Client: How does a nanobody grip a largely helical surface where greasy side chains sit among acidic ones? That is the problem posed by this site on odorant binding protein 20.

The target sequence is: MFSLLVLGFLCGVSALTEEQQQIMESLHAECISQTGATEDMIVNARNGDFSEDNKLKCYMKCVFEELGVLDDDGKVDIDGILAMLPDEYKDVATTVFNKCGTQAGTDVCDAIFQTHKCYYAANSEHYFLP

The starting nanobody is: QVQLQESGGGLVQAGGSLRLSCAKSGRGRLILAMGWFRQAPGKEREFVAAISRNDGSTNYADSVKGRFTILRDKGMNTAYLQMNSLEPEDTAVYYCAAERYVPYRGGLEPFWGQGTQVTVSS

Backbone model:
């Protein structure tokens, strides 16, 4: 009845990674727009250099919020994140998420920032930021 | 909850123009594409136009190419449908639609606005 294919014009046919790439690119653009985080802050964070700038902290919160994996209290929905990961990373990610939980912070942005720092410390090889 | 609200519909003479708007309200859900469908009385809902968030690429139904233009703002918070050279056959309820990421569904899911009436008189 409805033509869903046109609105769902994402390249999921080629691979799960392609749809994930489109989602990651959209998150990146949207959350820069919302927070004003700089490209340098994000690149540095991927390599473990976590600037104490609120723009970066709120960028990290924005990513989780836009994915729908942040509850009203600011707690991370670990199962929601795991559901979107490729199967090959689920075991590694589960270990990191169970170790870190949702870290405490001075506000939600800071709490998510501390949570990301925990993720990186627990497994820097598989740490990811869109 | 993310919701879509259409506006800008109305009565217009053949050959005229209208601009529809679709505003996203609510926060915390990524939108990757927005678009328009329409439904005339006694007919099935049909695709009109769509625009992608990331690269701004557009698609149009053949029946509206060259007459309608889909546009968006910088955050994909609003999509617009500029309708020129309107014909009586364009009379329909126009629905905004969007694709959003939904956790646990493993991907993208469409959702719909309530619709706005466009009537083109001859």
């Amino acid at each position: 009845m409805f033509s869903l294919l046109v609105l769902g014009f994402l390249c999921g046919v080629s691979a799960l990674t392609e749809e994930q790439q489109q989602i990651m690119e959209s998150l990146h653009a949207e959350c820069i727009s919302q927070t004003g985080a700089t490209e340098d802050m994000i690149v540095n964070a991927r390599n473990g250099d976590f600037s104490e700038d609120n723009k970066l902290k709120c960028y990290m919160k924005c990513v989780f919020e836009e994915l729908g994996v942040l509850d009203d209290d600011g707690k991370v929905d670990i199962d929601g994140i795991l559901a979107m990961l490729p199967d090959e990373y689920k075991d590694v990610a589960t270990t990191v998420f169970n170790k870190c939980g949702t870290q405490a912070g001075t506000d939600v942005c800071d709490a998510i920032f501390q949570t990301h720092k925990c993720y990186y410390a627990a497994n820097s090889e598989h740490y990811f930021l869109p | 909850q993310v919701q879509l609200q259409e506006s800008g519909g109305g009565l217009v003479q053949a050959g005229g123009s209208l601009r529809l708007s679709c505003a996203k309200s609510g926060r915390g859900r990524l939108i990757l594409a927005m678009g328009w469908f329409r439904q005339a009385p006694g007919k099935e809902r049909e695709f009109v136009a769509a625009i992608s968030r990331n690269d701004g690429s557009t698609n149009y139904a053949d029946s509206v190419k060259g007459r309608f233009t889909i546009l968006r703002d910088k955050g994909m918070n609003t999509a617009y449908l500029q309708m020129n050279s309107l014909e009586p056959e364009d009379t329909a309820v126009y629905y905004c639609a969007a694709e959003r990421y939904v956790p646990y569904r493993g991907g993208l899911e469409p959702f719909w606005g309530q619709g706005t009436q466009v009537t083109v008189s001859s």

Consultant: It has to cover hydrocarbon while leaving charged groups with water or a partner. Initially, binder L30 lies against target I23, S26, L27 and E66, and binder Y101 against target I23, L67 and M84. Binder R53 pairs with target E30. All structures and binding outcomes here are computed predictions, not measurements. Numbering runs sequentially along each chain, without an antibody scheme. Mutations are in the binder, each made on the best design so far, the parent.

Client: Is Y101R+L108Q a gain-of-affinity change?

Consultant: No, predicted affinity falls sharply. In the parent's CDR3, Y101 covers hydrophobic residues and L108 grazes target E19. The variant has no reliable placement. Burying arginine's charge may be costly, but the two mutations cannot be separated.

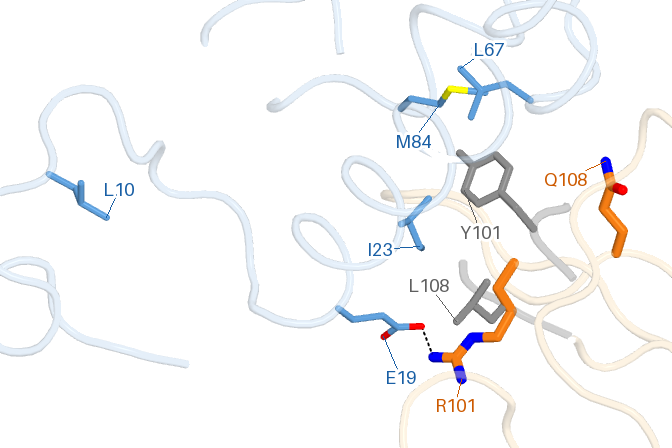
Y101R+L108Q near target E19, I23, L67 and M84, with old side chains gray, new ones orange and target residues blue. Only one of the repeated predictions is pictured each time, with dashes for its possible hydrogen bonds; a bond that most other predictions lack is treated as absent in the text.

Client: What is the expected effect of P110T?

Consultant: Essentially none, so the parent stays. This CDR3 proline has no lasting contact, and threonine only brushes target F2. Binder L30 gains contact with target E30 but loses its backbone hydrogen bond to target E66.

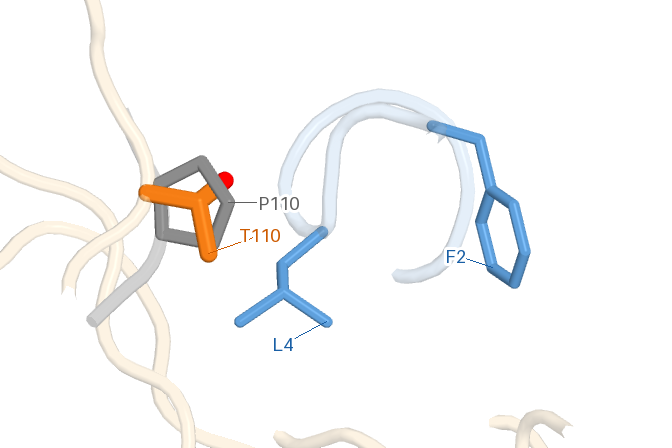
P110T with target F2 and L4.

Client: Does G106Y push affinity up or down?

Consultant: Down, in the prediction. This CDR3 glycine has no stable partner, and the tyrosine variant cannot be placed with confidence, so the contacts offer no explanation.

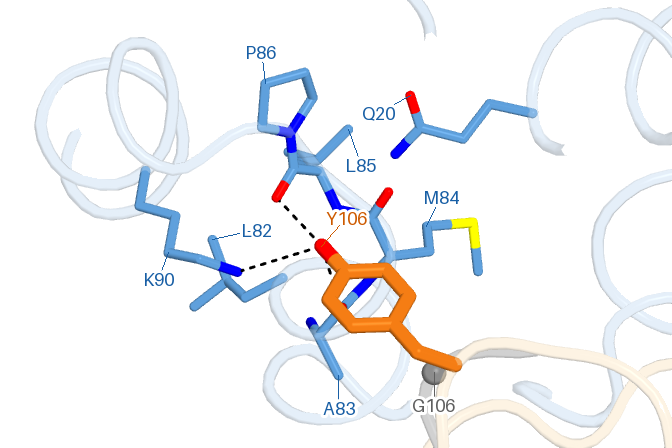
G106Y with target Q20, A83, M84 and their neighbors.

Client: Would G106W be a gain or a loss?

Consultant: A predicted gain, and it becomes the parent. Where glycine had no steady contact, tryptophan rests against target Q20, I23, M24, L67 and M84, with a backbone hydrogen bond to Q20. The nanobody shifts, and binder Y101 gives up target M84 while gaining a hydrogen bond to the target's L67 backbone. The broad ring probably helps by covering more hydrophobic surface, though why tyrosine fails is unclear.

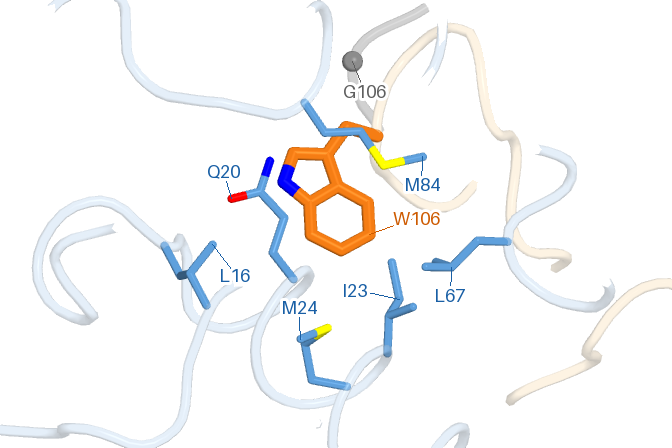
G106W with target L16, Q20, I23, M24, L67 and M84.

Client: Is the R53G variant worth pursuing?

Consultant: No, it is predicted to bind worse. Glycine removes the CDR2 salt bridge to target E30 and supplies no replacement. The pose moves, and binder W106 loses its hydrogen bond to target Q20, suggesting that the charge pair helps position the nanobody.

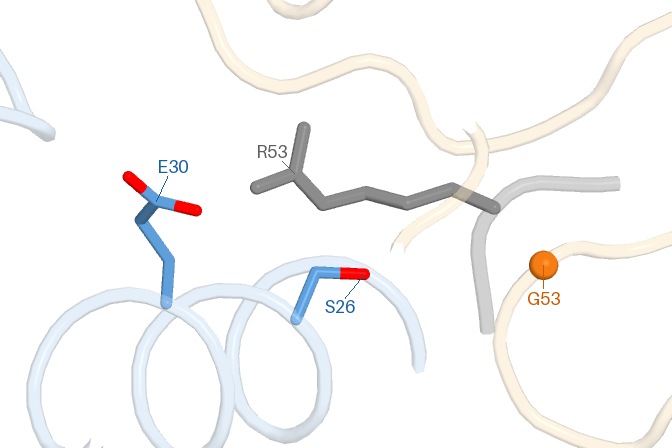
R53G with target S26 and E30.

Client: In what direction, if any, would Y101W move binding?

Consultant: Steeply downward, as modelled. Tyrosine fits against target I23 and L67 and bonds to the latter's backbone, whereas the variant finds no convincing pose. The larger ring may be too bulky here.

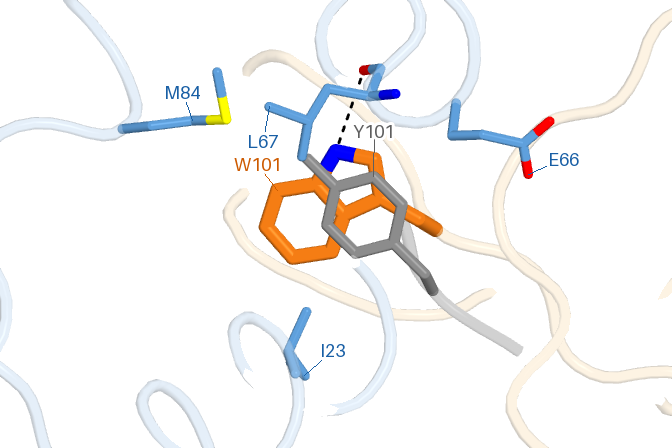
Y101W with target I23, E66, L67 and M84.

Client: Is W106A a gain-of-affinity mutation?

Consultant: No, it reduces predicted affinity. Alanine merely skims target E19 and A83, giving up tryptophan's packing. The shifted nanobody recovers some CDR1 contacts, including binder L30's backbone bond to target E66, but these apparently cannot make up for the ring. W106 stays.

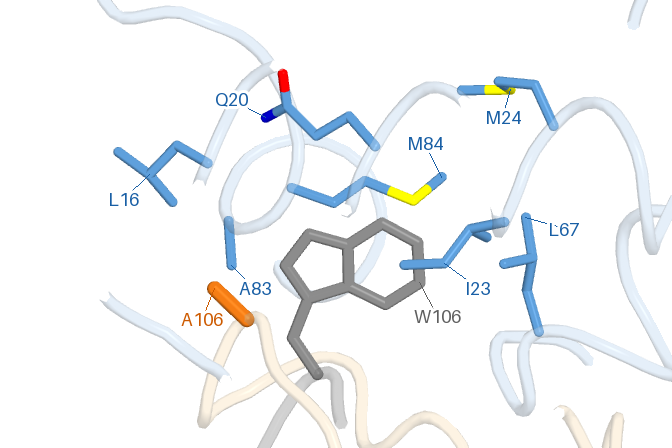
W106A with target Q20, I23, M24, L67, A83 and M84.

Client: Briefly, what should R29L do to binding?

Consultant: It is expected to have little effect, and is not kept. Arginine and leucine both make only glancing contact with target E66, so this CDR1 charge seems to contribute little.

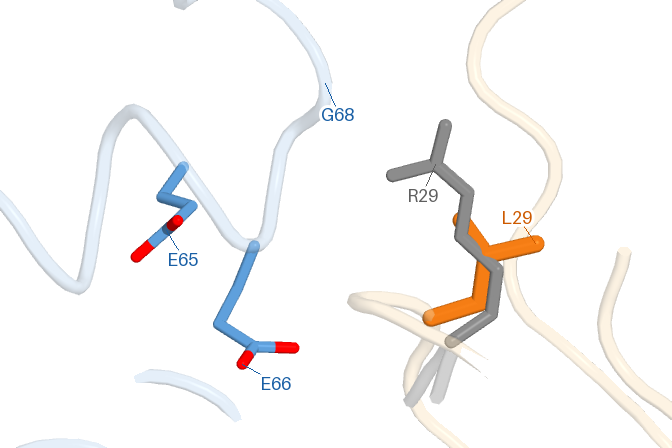
R29L with target E65, E66 and G68.

Client: In your opinion, does L30I+L108M raise or lower affinity?

Consultant: It lowers predicted affinity greatly. In the parent, L30 in CDR1 lies against target S26, L27 and E30, while binder L108 touches target I23 and makes a backbone hydrogen bond with target E19. The variant has no dependable pose. Both replacements remain hydrophobic, so shape may be the issue, at either position.

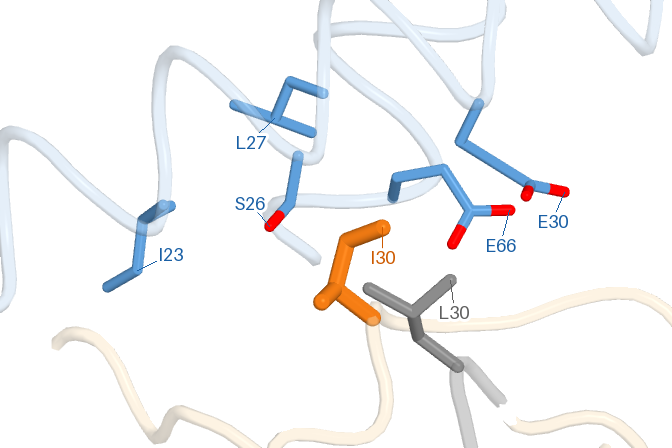
L30I with target I23, S26, L27, E30 and E66.

Client: Would Y101E+G107S be a gain or a loss?

Consultant: A large predicted loss, with no trustworthy placement. Glutamate replaces the ring on target I23 and L67 with a charge, plausibly a poor match. However, serine also replaces a CDR3 glycine lying near target E19 and I23, so the blame may be shared.

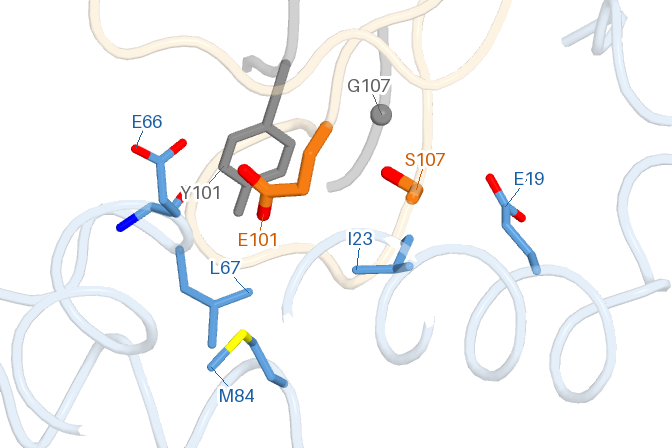
Y101E+G107S with target E19, I23, E66, L67 and M84.

Client: Is L30D worth pursuing for binding?

Consultant: No, it is predicted to bind far worse. Leucine's fit against target S26, L27 and E30 gives way to an uncertain pose. Aspartate probably sacrifices hydrophobic contact while bringing negative charge close to target E30 and E66.

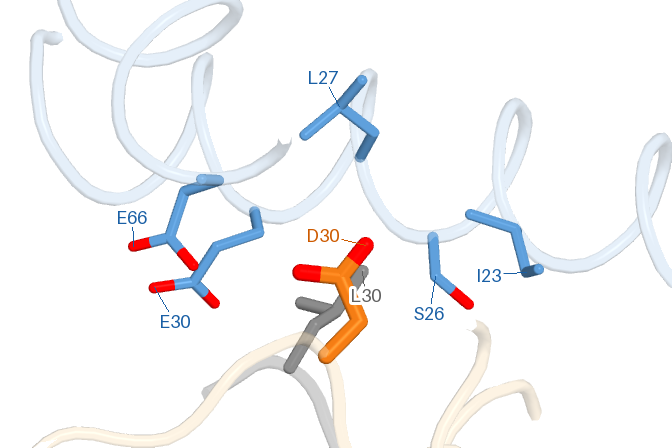
L30D laid onto the parent's pose, with target I23, S26, L27, E30 and E66.

Client: Which way, if any, would L30V+G107R move binding?

Consultant: Far downward, by the prediction, and no clear pose emerges. Valine may fall short of leucine's contacts around target L27, or arginine may crowd target E19 and I23, which glycine only grazes. This variant cannot distinguish the two.

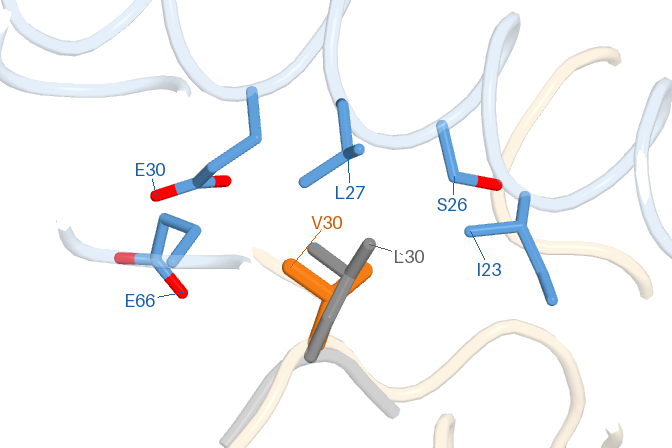
L30V with target I23, S26, L27, E30 and E66.

Client: Is G107S alone a gain-of-affinity mutation?

Consultant: No, computed affinity drops. Serine touches target E19 and I23 as lightly as glycine does, but the pose shifts and neighboring binder W106 loses its hydrogen bond to target Q20. Glycine's small size or backbone freedom may help seat the loop.

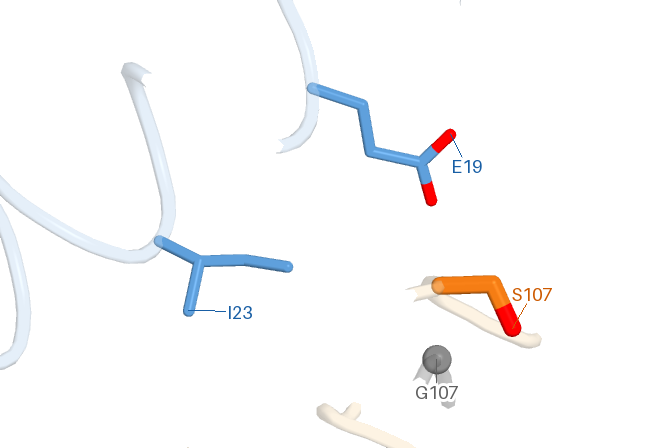
G107S with target E19 and I23.

Client: What effect is expected from Y101F?

Consultant: It is expected to enhance binding, and is carried forward with W106. Removing the hydroxyl ends the hydrogen bond to the target's L67 backbone, but the ring keeps target I23 and L67 and regains M84. As the pose adjusts, binder R27 bonds to target L70 and D72, and binder R29 makes a backbone hydrogen bond with target E66, while some packing on target Q22 and S26 disappears. A plain ring seems to suit this greasy patch, although the new CDR1 contacts may contribute.

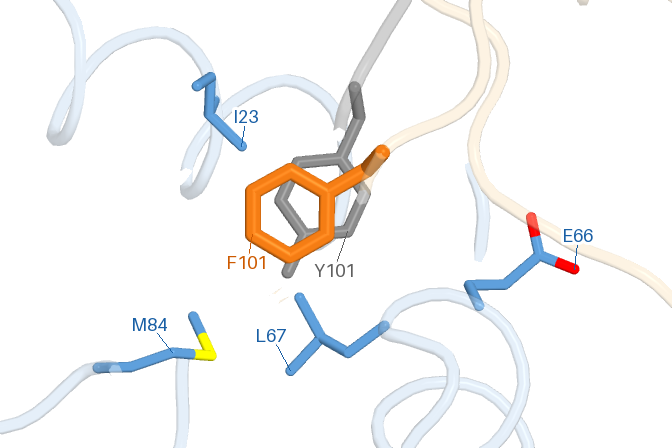
Y101F with target I23, E66, L67 and M84.

Client: Does R29A+S52K push affinity up or down?

Consultant: Up, in the prediction, and both mutations join the parent. Alanine keeps the backbone hydrogen bond with target E66 but loses arginine's contact with target G68. In CDR2, neither serine nor lysine at 52 engages the target consistently. The contacts do not explain the gain, and neither mutation can take the credit alone.

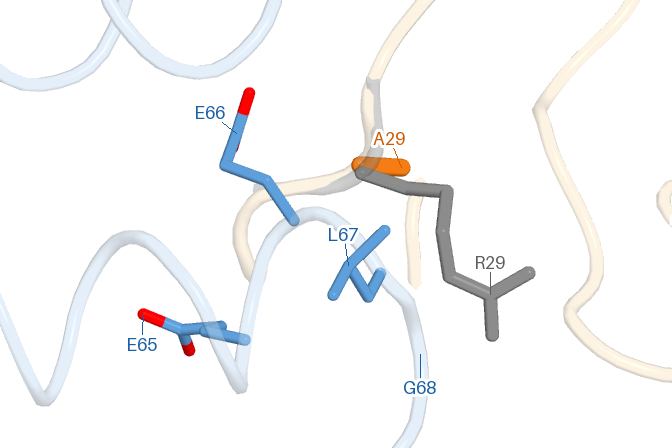
R29A with target E65, E66, L67 and G68.

Client: Would L30F+F101I be a gain or a loss?

Consultant: A heavy predicted loss, leaving the pose unresolved. In the parent, L30 fits against target L27 and E66, and F101 against target I23, L67 and M84. A bulkier residue at 30 could clash, or a smaller, branched one at 101 could leave a gap. Hydrophobicity alone appears insufficient.

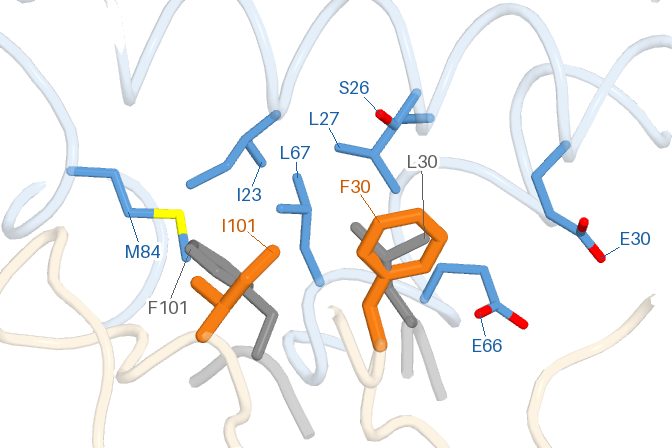
L30F+F101I with target I23, L27, E66, L67 and M84.

Client: Which design comes out best overall?

Consultant: The one carrying R29A+S52K+Y101F+G106W. Its predicted binding is far better than the starting nanobody's, with moderate confidence in the modelled interface.

Its sequence is: QVQLQESGGGLVQAGGSLRLSCAKSGRGALILAMGWFRQAPGKEREFVAAIKRNDGSTNYADSVKGRFTILRDKGMNTAYLQMNSLEPEDTAVYYCAAERFVPYRWGLEPFWGQGTQVTVSS

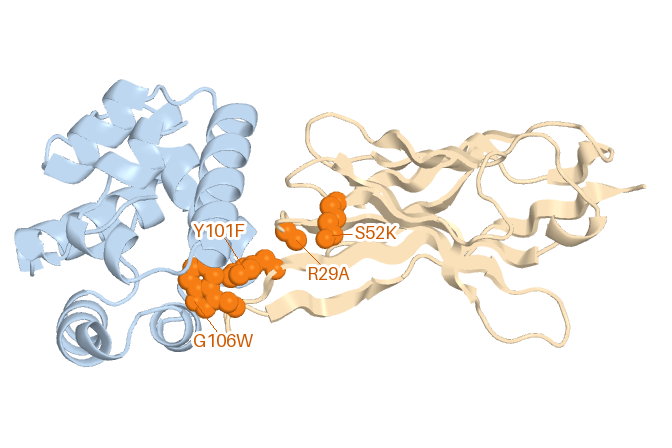
The final complex, with the target pale blue, the binder pale orange and side chains that differ from the start as orange spheres.

Client: So what does this target want from a binder?

Consultant: The predictions favor closely fitted hydrophobic side chains: phenylalanine at 101 and tryptophan at 106 sharing target I23 and M84, and leucine at 30 against target L27. They also favor arginine at 53 opposite target E30, and glycine at 107. Around that core, binder A29 and L30 make backbone hydrogen bonds with target E66, binder R27 now pairs with target E65, and binder P103 and Y104 cover the area around target G80.

The side chains at binder positions 29 and 110 look more tolerant. The predictions argue against aspartate at 30, tryptophan at 101, tyrosine or alanine at 106, serine at 107, and removing the salt bridge at 53. Charges or isoleucine at 101 and other hydrophobic shapes at 30 also look unfavorable, though that evidence comes only from paired mutations.